Scientist: The target is a thymidylate kinase-like protein, with this sequence: MTGFWTLLGPDFAGKSTLLRQLRDERACQVVSYDDWCVAERFPAIRRLRREWVLDVYPRVGEEYSPAAAVAMLRPIVRHLHDQVAGAADDIPVIVDSYYYKLLVKCRLLGLVHERTFAEWRALPQPDGVIYLDLPPEVAWERAQWGSRLNAFEHYGPVPGWEGFAELQSRMRPAIMEEIAGLPLVVLDARAGQRTVAAEAGRVLASAVVAP

The starting minibinder is: MIETFEITKSEFYRLRYYLNEKLEGAKFTGYREDPKGIYFEFTLKDGENNKRYLFKYDKKEKTLYLIIEDLS

Predicted starting complex, target first:
Amino acid sequence: MTGFWTLLGPDFAGKSTLLRQLRDERACQVVSYDDWCVAERFPAIRRLRREWVLDVYPRVGEEYSPAAAVAMLRPIVRHLHDQVAGAADDIPVIVDSYYYKLLVKCRLLGLVHERTFAEWRALPQPDGVIYLDLPPEVAWERAQWGSRLNAFEHYGPVPGWEGFAELQSRMRPAIMEEIAGLPLVVLDARAGQRTVAAEAGRVLASAVVAP
Amino acid sequence: MIETFEITKSEFYRLRYYLNEKLEGAKFTGYREDPKGIYFEFTLKDGENNKRYLFKYDKKEKTLYLIIEDLS
Repeated sequence: MTGFWTLLGPDFAGKSTLLRQLRDERACQVVSYDDWCVAERFPAIRRLRREWVLDVYPRVGEEYSPAAAVAMLRPIVRHLHDQVAGAADDIPVIVDSYYYKLLVKCRLLGLVHERTFAEWRALPQPDGVIYLDLPPEVAWERAQWGSRLNAFEHYGPVPGWEGFAELQSRMRPAIMEEIAGLPLVVLDARAGQRTVAAEAGRVLASAVVAP
Repeated sequence: MIETFEITKSEFYRLRYYLNEKLEGAKFTGYREDPKGIYFEFTLKDGENNKRYLFKYDKKEKTLYLIIEDLS
């Protein structure tokens, strides 16, 4: 397995902007299930992720069991693993969230399927983690006061500040627990795009001892 | 003209996704909460045709509504 780093952070911290800039600067190879990464090459993964967020999760407890909903995320995590395994070894690989954020959000939102979580935890672990840190208040403003939230980004029956803030506040320590023992670099997402990208780039470059 | 539709949770998130990401001229214009509900407003400006999309969550009924108003 080629070594890799994982980028984590709260919802709306600016991970996609950072990842696109690092890729464009050729500082790393990016692995993600986000639309901008999968739209052209992996339409099945794109459709699965979109439908999971828009249809499956909002109907859990009615049309889908919690276990079924969690199991439907397995192909997405498998896709991330396979993309890392197939990546070239000439520049660093960074994975958007890997399984960590999905696992943590599932548990915090009451979607429990321990067999799937155990499967994810048995996957190869990253060489280190970059955590893009942002207070929930700033993330809420970036989410245009909830207009951009999907169902997997808040507690409560519909989007609201309290449900968003509670989830983000609980997610941070839960993520830290899941990545305990891994090298960790925390970046302040408020420091500006260029500063954050330069620091992340230095971290990734220093992980390479020799070409 | 004003039309009111009862919508599902899936329709709520799917329609908001469409207004945010796909429909040209649509934009989010307001969020509010009062004792009766939680409200998300979008407006569409398409030449002389303007529409208001109001998503309402009724707290008592625990039901989602979409209210569409033609402002033209």

Colleague: Every structure and outcome here is a computed prediction, with no binding measurements behind it.

Scientist: What happens with tyrosine in place of the binder's Arg16 and valine in place of Tyr17?

Colleague: The pair underperforms badly in silico. Tyr16 keeps arginine's hydrogen bonds to the backbone of target Gly146 and Ser147. Val17 still touches target Leu54 but no longer reaches Arg50. Branched valine also suits a helix poorly, though either replacement could be responsible.

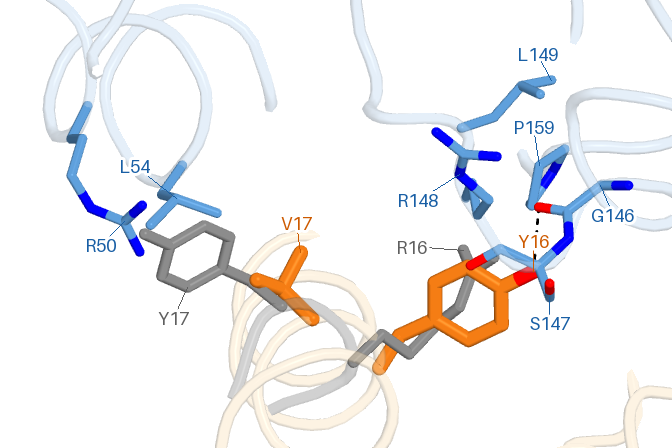
Tyrosine replaces Arg16 and valine replaces Tyr17 near target Arg50, Leu54 and Ser147, with old side chains gray, new ones orange and target residues blue. These views use one predicted model apiece and draw its polar contacts as dashes; some don't hold up in repeat predictions, and the text doesn't count them.

Scientist: And leucine in place of Lys9, in the same helix?

Colleague: It falls far below the incumbent, still the starting design, in silico. Lys9 rests against target Pro157, while the leucine variant cannot be placed reliably. That one contact does not explain so large a loss.

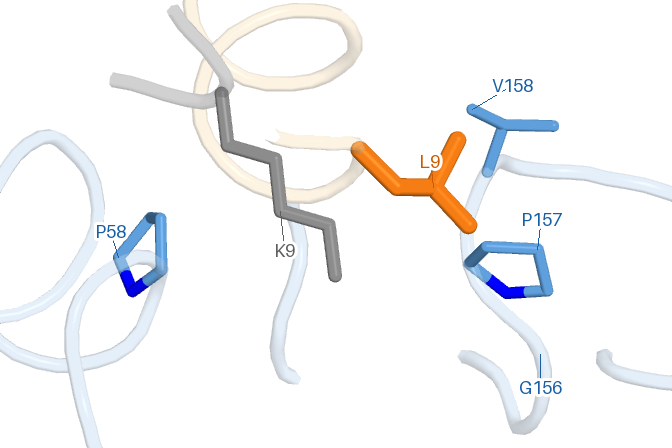
Leucine replaces Lys9 near target Pro157, with the variant laid onto the earlier pose.

Scientist: What about phenylalanine in place of Ser10 and tyrosine in place of Arg14?

Colleague: Together they underperform in silico. Ser10 hydrogen-bonds to target Asp55 and the Leu54 backbone, and Arg14 forms a salt bridge with target Glu51. Phe10 merely leans on Leu54 and Asp55, and Tyr14 grazes Leu54. This acidic stretch of target helix probably prefers polar partners.

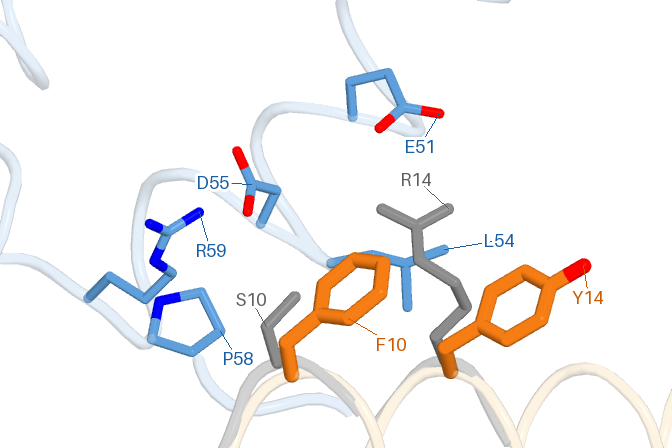
Phenylalanine replaces Ser10 and tyrosine replaces Arg14 beside target Glu51, Leu54 and Asp55.

Scientist: In the binder's sheet, how does lysine in place of Tyr57 fare?

Colleague: In silico, it underperforms. The tyrosine ring covers target Pro157 and Val158, whereas lysine reaches only Val158, and binder Lys9 also leaves Pro157. A broad ring seems to suit this nonpolar loop segment better than a flexible, charged chain.

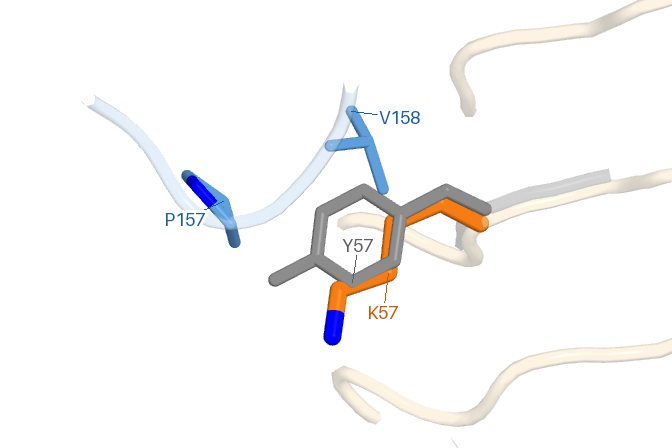
Lysine replaces Tyr57 by target Pro157 and Val158.

Scientist: Suppose we put aspartate in place of Arg16 and histidine in place of Asn20.

Colleague: That variant underperforms by a wide margin in silico. His20 preserves asparagine's hydrogen bond to the target Ser147 backbone, but Asp16 loses arginine's bonds to the loop. Aspartate is short and cannot donate to backbone carbonyls, making it the likelier cause. Binder Glu21 also loses its salt bridge with target Arg148.

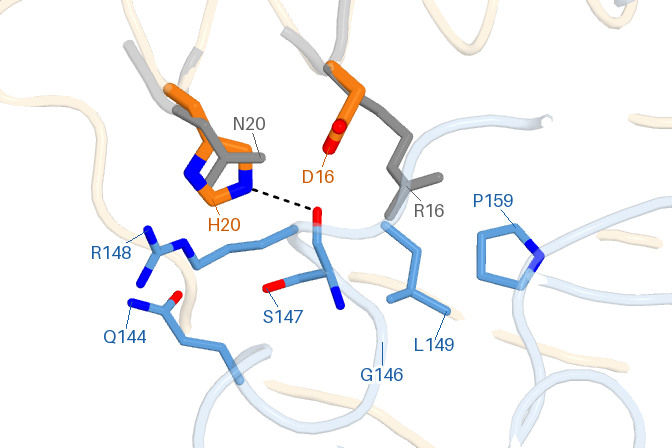
Aspartate replaces Arg16 and histidine replaces Asn20 along target Gly146 to Leu149.

Scientist: How about arginine in place of Tyr13, with glutamine in place of Phe40?

Colleague: The incumbent outperforms that pair in silico. Tyr13 nestles among target Pro58, Asn150, Ala151 and Pro159 and hydrogen-bonds to His154; arginine retains only Pro58. Gln40 trades ring contact with Pro159 for a backbone hydrogen bond, and binder Ser10 loses its hydrogen bonds. The new polar contacts apparently do not compensate.

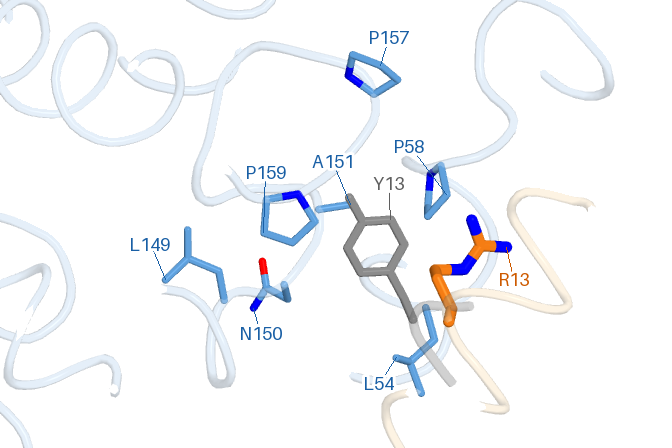
Arginine replaces Tyr13 among target Pro58, Asn150, Ala151 and Pro159.

Scientist: What comes of arginine in place of Ser10 and glutamine in place of Arg14?

Colleague: The result is about level in silico, so the incumbent stays. Serine's hydrogen bonds disappear, but Arg10 takes over the salt bridge to target Glu51, while Gln14 lies against Leu54. Unlike the aromatic pair, this one still gives Glu51 a positive partner, which may be what counts.

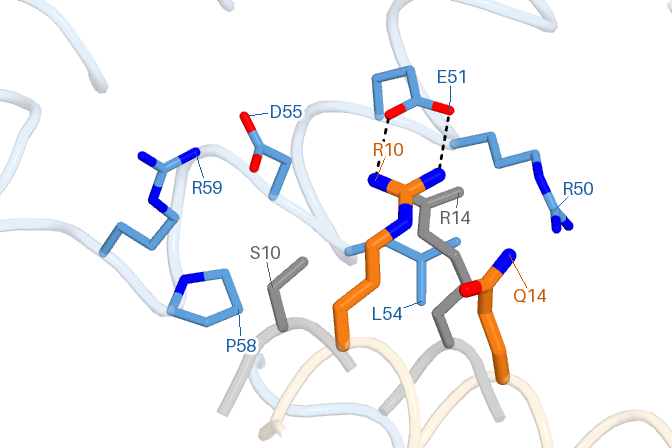
Arginine replaces Ser10 and glutamine replaces Arg14 near target Glu51, Leu54 and Asp55.

Scientist: And a round with lysine in place of Arg16 and glutamate in place of Lys22?

Colleague: This one outperforms in silico and becomes the incumbent, carrying both replacements forward. Lys16 hydrogen-bonds to the backbone of target Ser147 and Leu149, where arginine used Gly146 and Ser147. Lys22 had no lasting target contact, but Glu22 forms a salt bridge with target Arg50. Both changes make chemical sense, and neither can take sole credit.

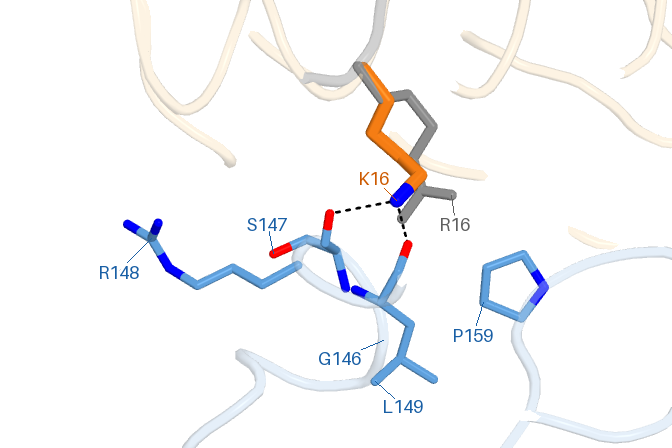
Lysine replaces Arg16 beside target Gly146, Ser147 and Leu149.

Scientist: From there, what do aspartate in place of Tyr13 and arginine in place of Tyr31 do?

Colleague: They underperform heavily in silico. In the incumbent, Tyr13 sits against target Asn150, Ala151, His154 and Pro159, and Tyr31 against target Trp140 and Trp145. The variant has no dependable placement, so its contacts are unknown. A short, charged aspartate would fill the Tyr13 site poorly, but this round cannot separate the two.

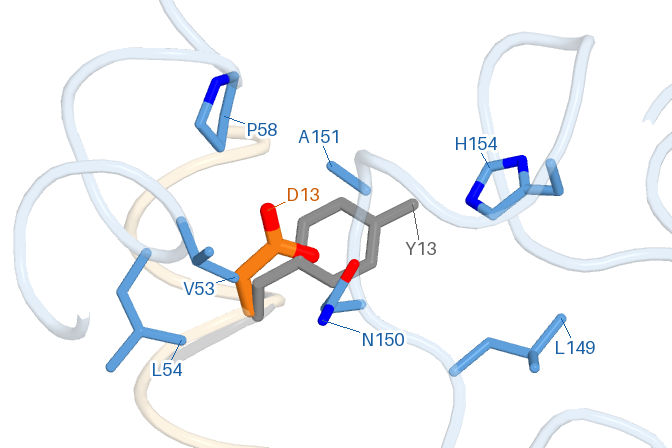
Aspartate replaces Tyr13 near target Asn150, Ala151 and His154, with the variant laid onto the earlier pose.

Scientist: What of valine in place of Phe12 and isoleucine in place of Phe28?

Colleague: In silico, the design underperforms severely. Phe12 contacts target Pro159, and Phe28 lies along target Gln144 and Ser147. With the smaller residues, the binder's position becomes uncertain. Hydrophobicity alone seems insufficient, and at least one ring may be needed for the interface or the fold.

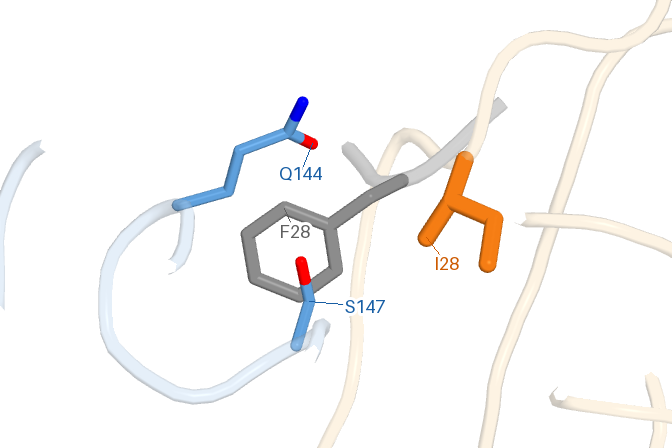
Isoleucine replaces Phe28 next to target Gln144 and Ser147.

Scientist: And arginine in place of Phe12, with glutamine in place of Glu22?

Colleague: That combination trails far behind in silico. It removes the ring against target Pro159 and the charge facing target Arg50, and no convincing arrangement emerges. Both variants lacking Phe12 fare badly, which suggests the ring matters, although each carries another replacement.

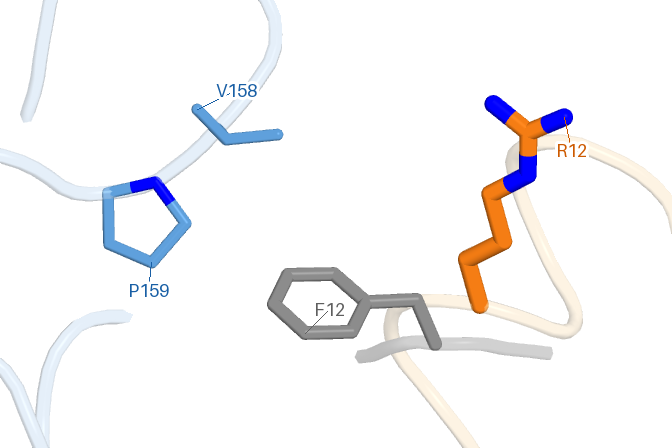
Arginine replaces Phe12 near target Val158 and Pro159.

Scientist: How does methionine in place of Phe42 do?

Colleague: It underperforms sharply in silico. Phe42 only brushes target Ser147, and methionine makes no persistent target contact. Binder Lys9 loses target Pro58, and binder Glu21 loses target Arg148. The direct contact explains little; perhaps the ring supports the binder's core.

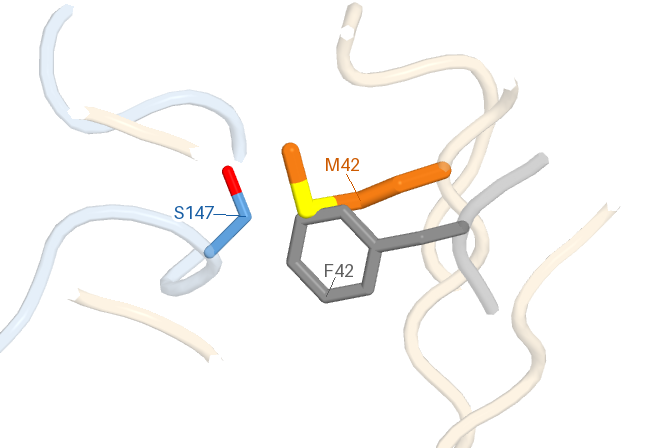
Methionine replaces Phe42 near target Ser147.

Scientist: What about tyrosine in place of Glu22 and tryptophan in place of Tyr57?

Colleague: They roughly match the incumbent in silico and are not kept. Tyr22 hydrogen-bonds to target Arg50 instead of forming a salt bridge, and Trp57 covers target Pro157 and Val158 as tyrosine does. Each seems to preserve its predecessor's role.

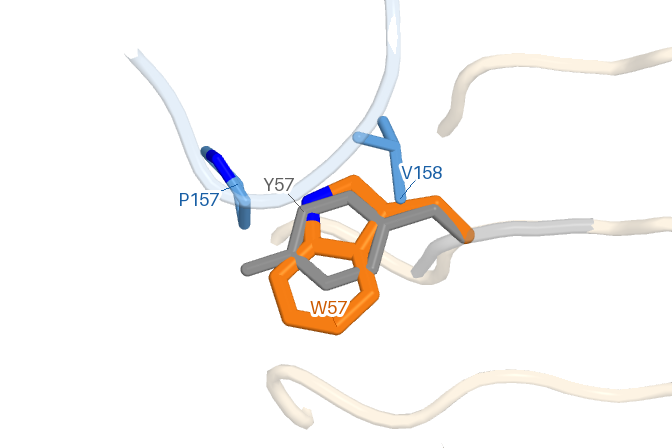
Tryptophan replaces Tyr57 against target Pro157 and Val158.

Scientist: And isoleucine in place of Leu64?

Colleague: There is little difference in silico, and Leu64 stays. Both side chains touch target Val158, as might be expected of similarly sized nonpolar residues.

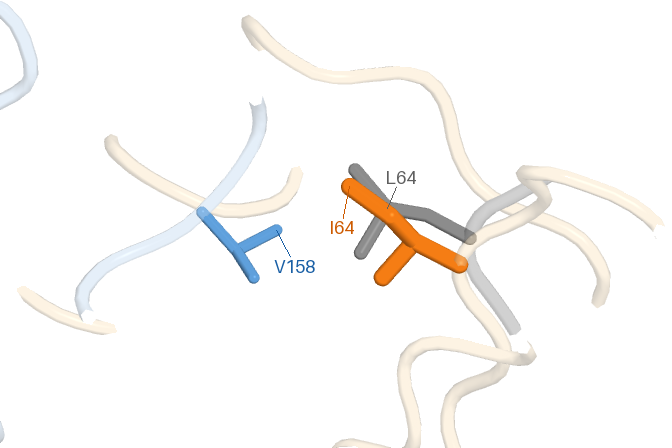
Isoleucine replaces Leu64 beside target Val158.

Scientist: What does arginine in place of Tyr31 do alone?

Colleague: It outperforms the incumbent in silico and is kept. Contact with target Trp140 and Trp145 gives way to a hydrogen bond with the target Pro159 backbone, whose carbonyl suits arginine's long donor side chain. Binder Phe40 gains contact with target Val158 as binder Leu64 loses it. This also points to Asp13 as the likely problem in the earlier pairing.

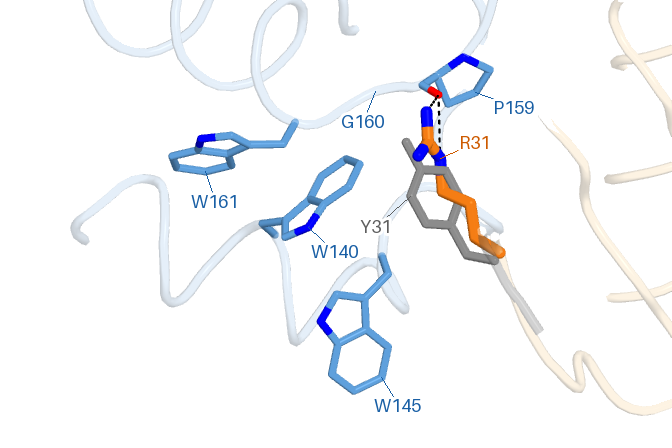
Arginine replaces Tyr31 near target Trp140, Trp145 and Pro159.

Scientist: Which design is best overall?

Colleague: The one with Lys16, Glu22 and Arg31, which far outperforms the start in silico and has a confidently predicted interface: MIETFEITKSEFYRLKYYLNEELEGAKFTGRREDPKGIYFEFTLKDGENNKRYLFKYDKKEKTLYLIIEDLS

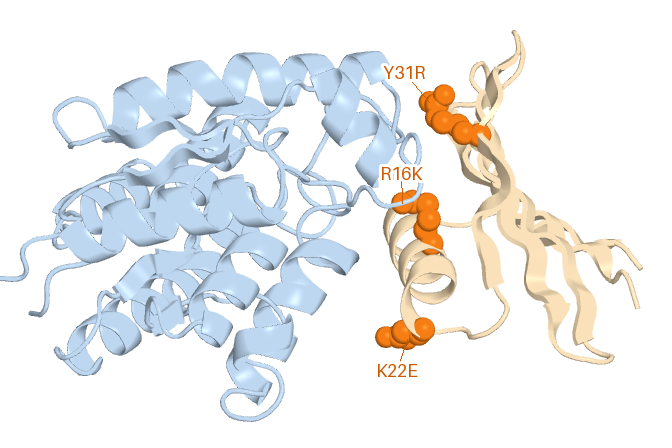
The final complex shows the target in pale blue, the binder in pale orange and the side chains that differ from the start as orange spheres.

Scientist: So what does this target want from a binder?

Colleague: The predictions favor aromatic rings at binder positions 12, 13, 40 and 57 around target Pro157 to Pro159, with Tyr13 also bonding to target His154. They favor donors to the target's loop backbone: Lys16, Asn20 and Arg31. On the target helix, they favor a positive partner for Glu51 from binder position 10 or 14, and an acid or hydrogen-bonding group at binder position 22 for Arg50. Several of these preferences rest on paired replacements.

Binder Lys9, Tyr17, Phe28 and Phe42 look worth keeping too. The predictions argue against aspartate at binder positions 13 or 16, aromatics at both 10 and 14, and trading the rings at 12, 13 or 57 for small or charged side chains.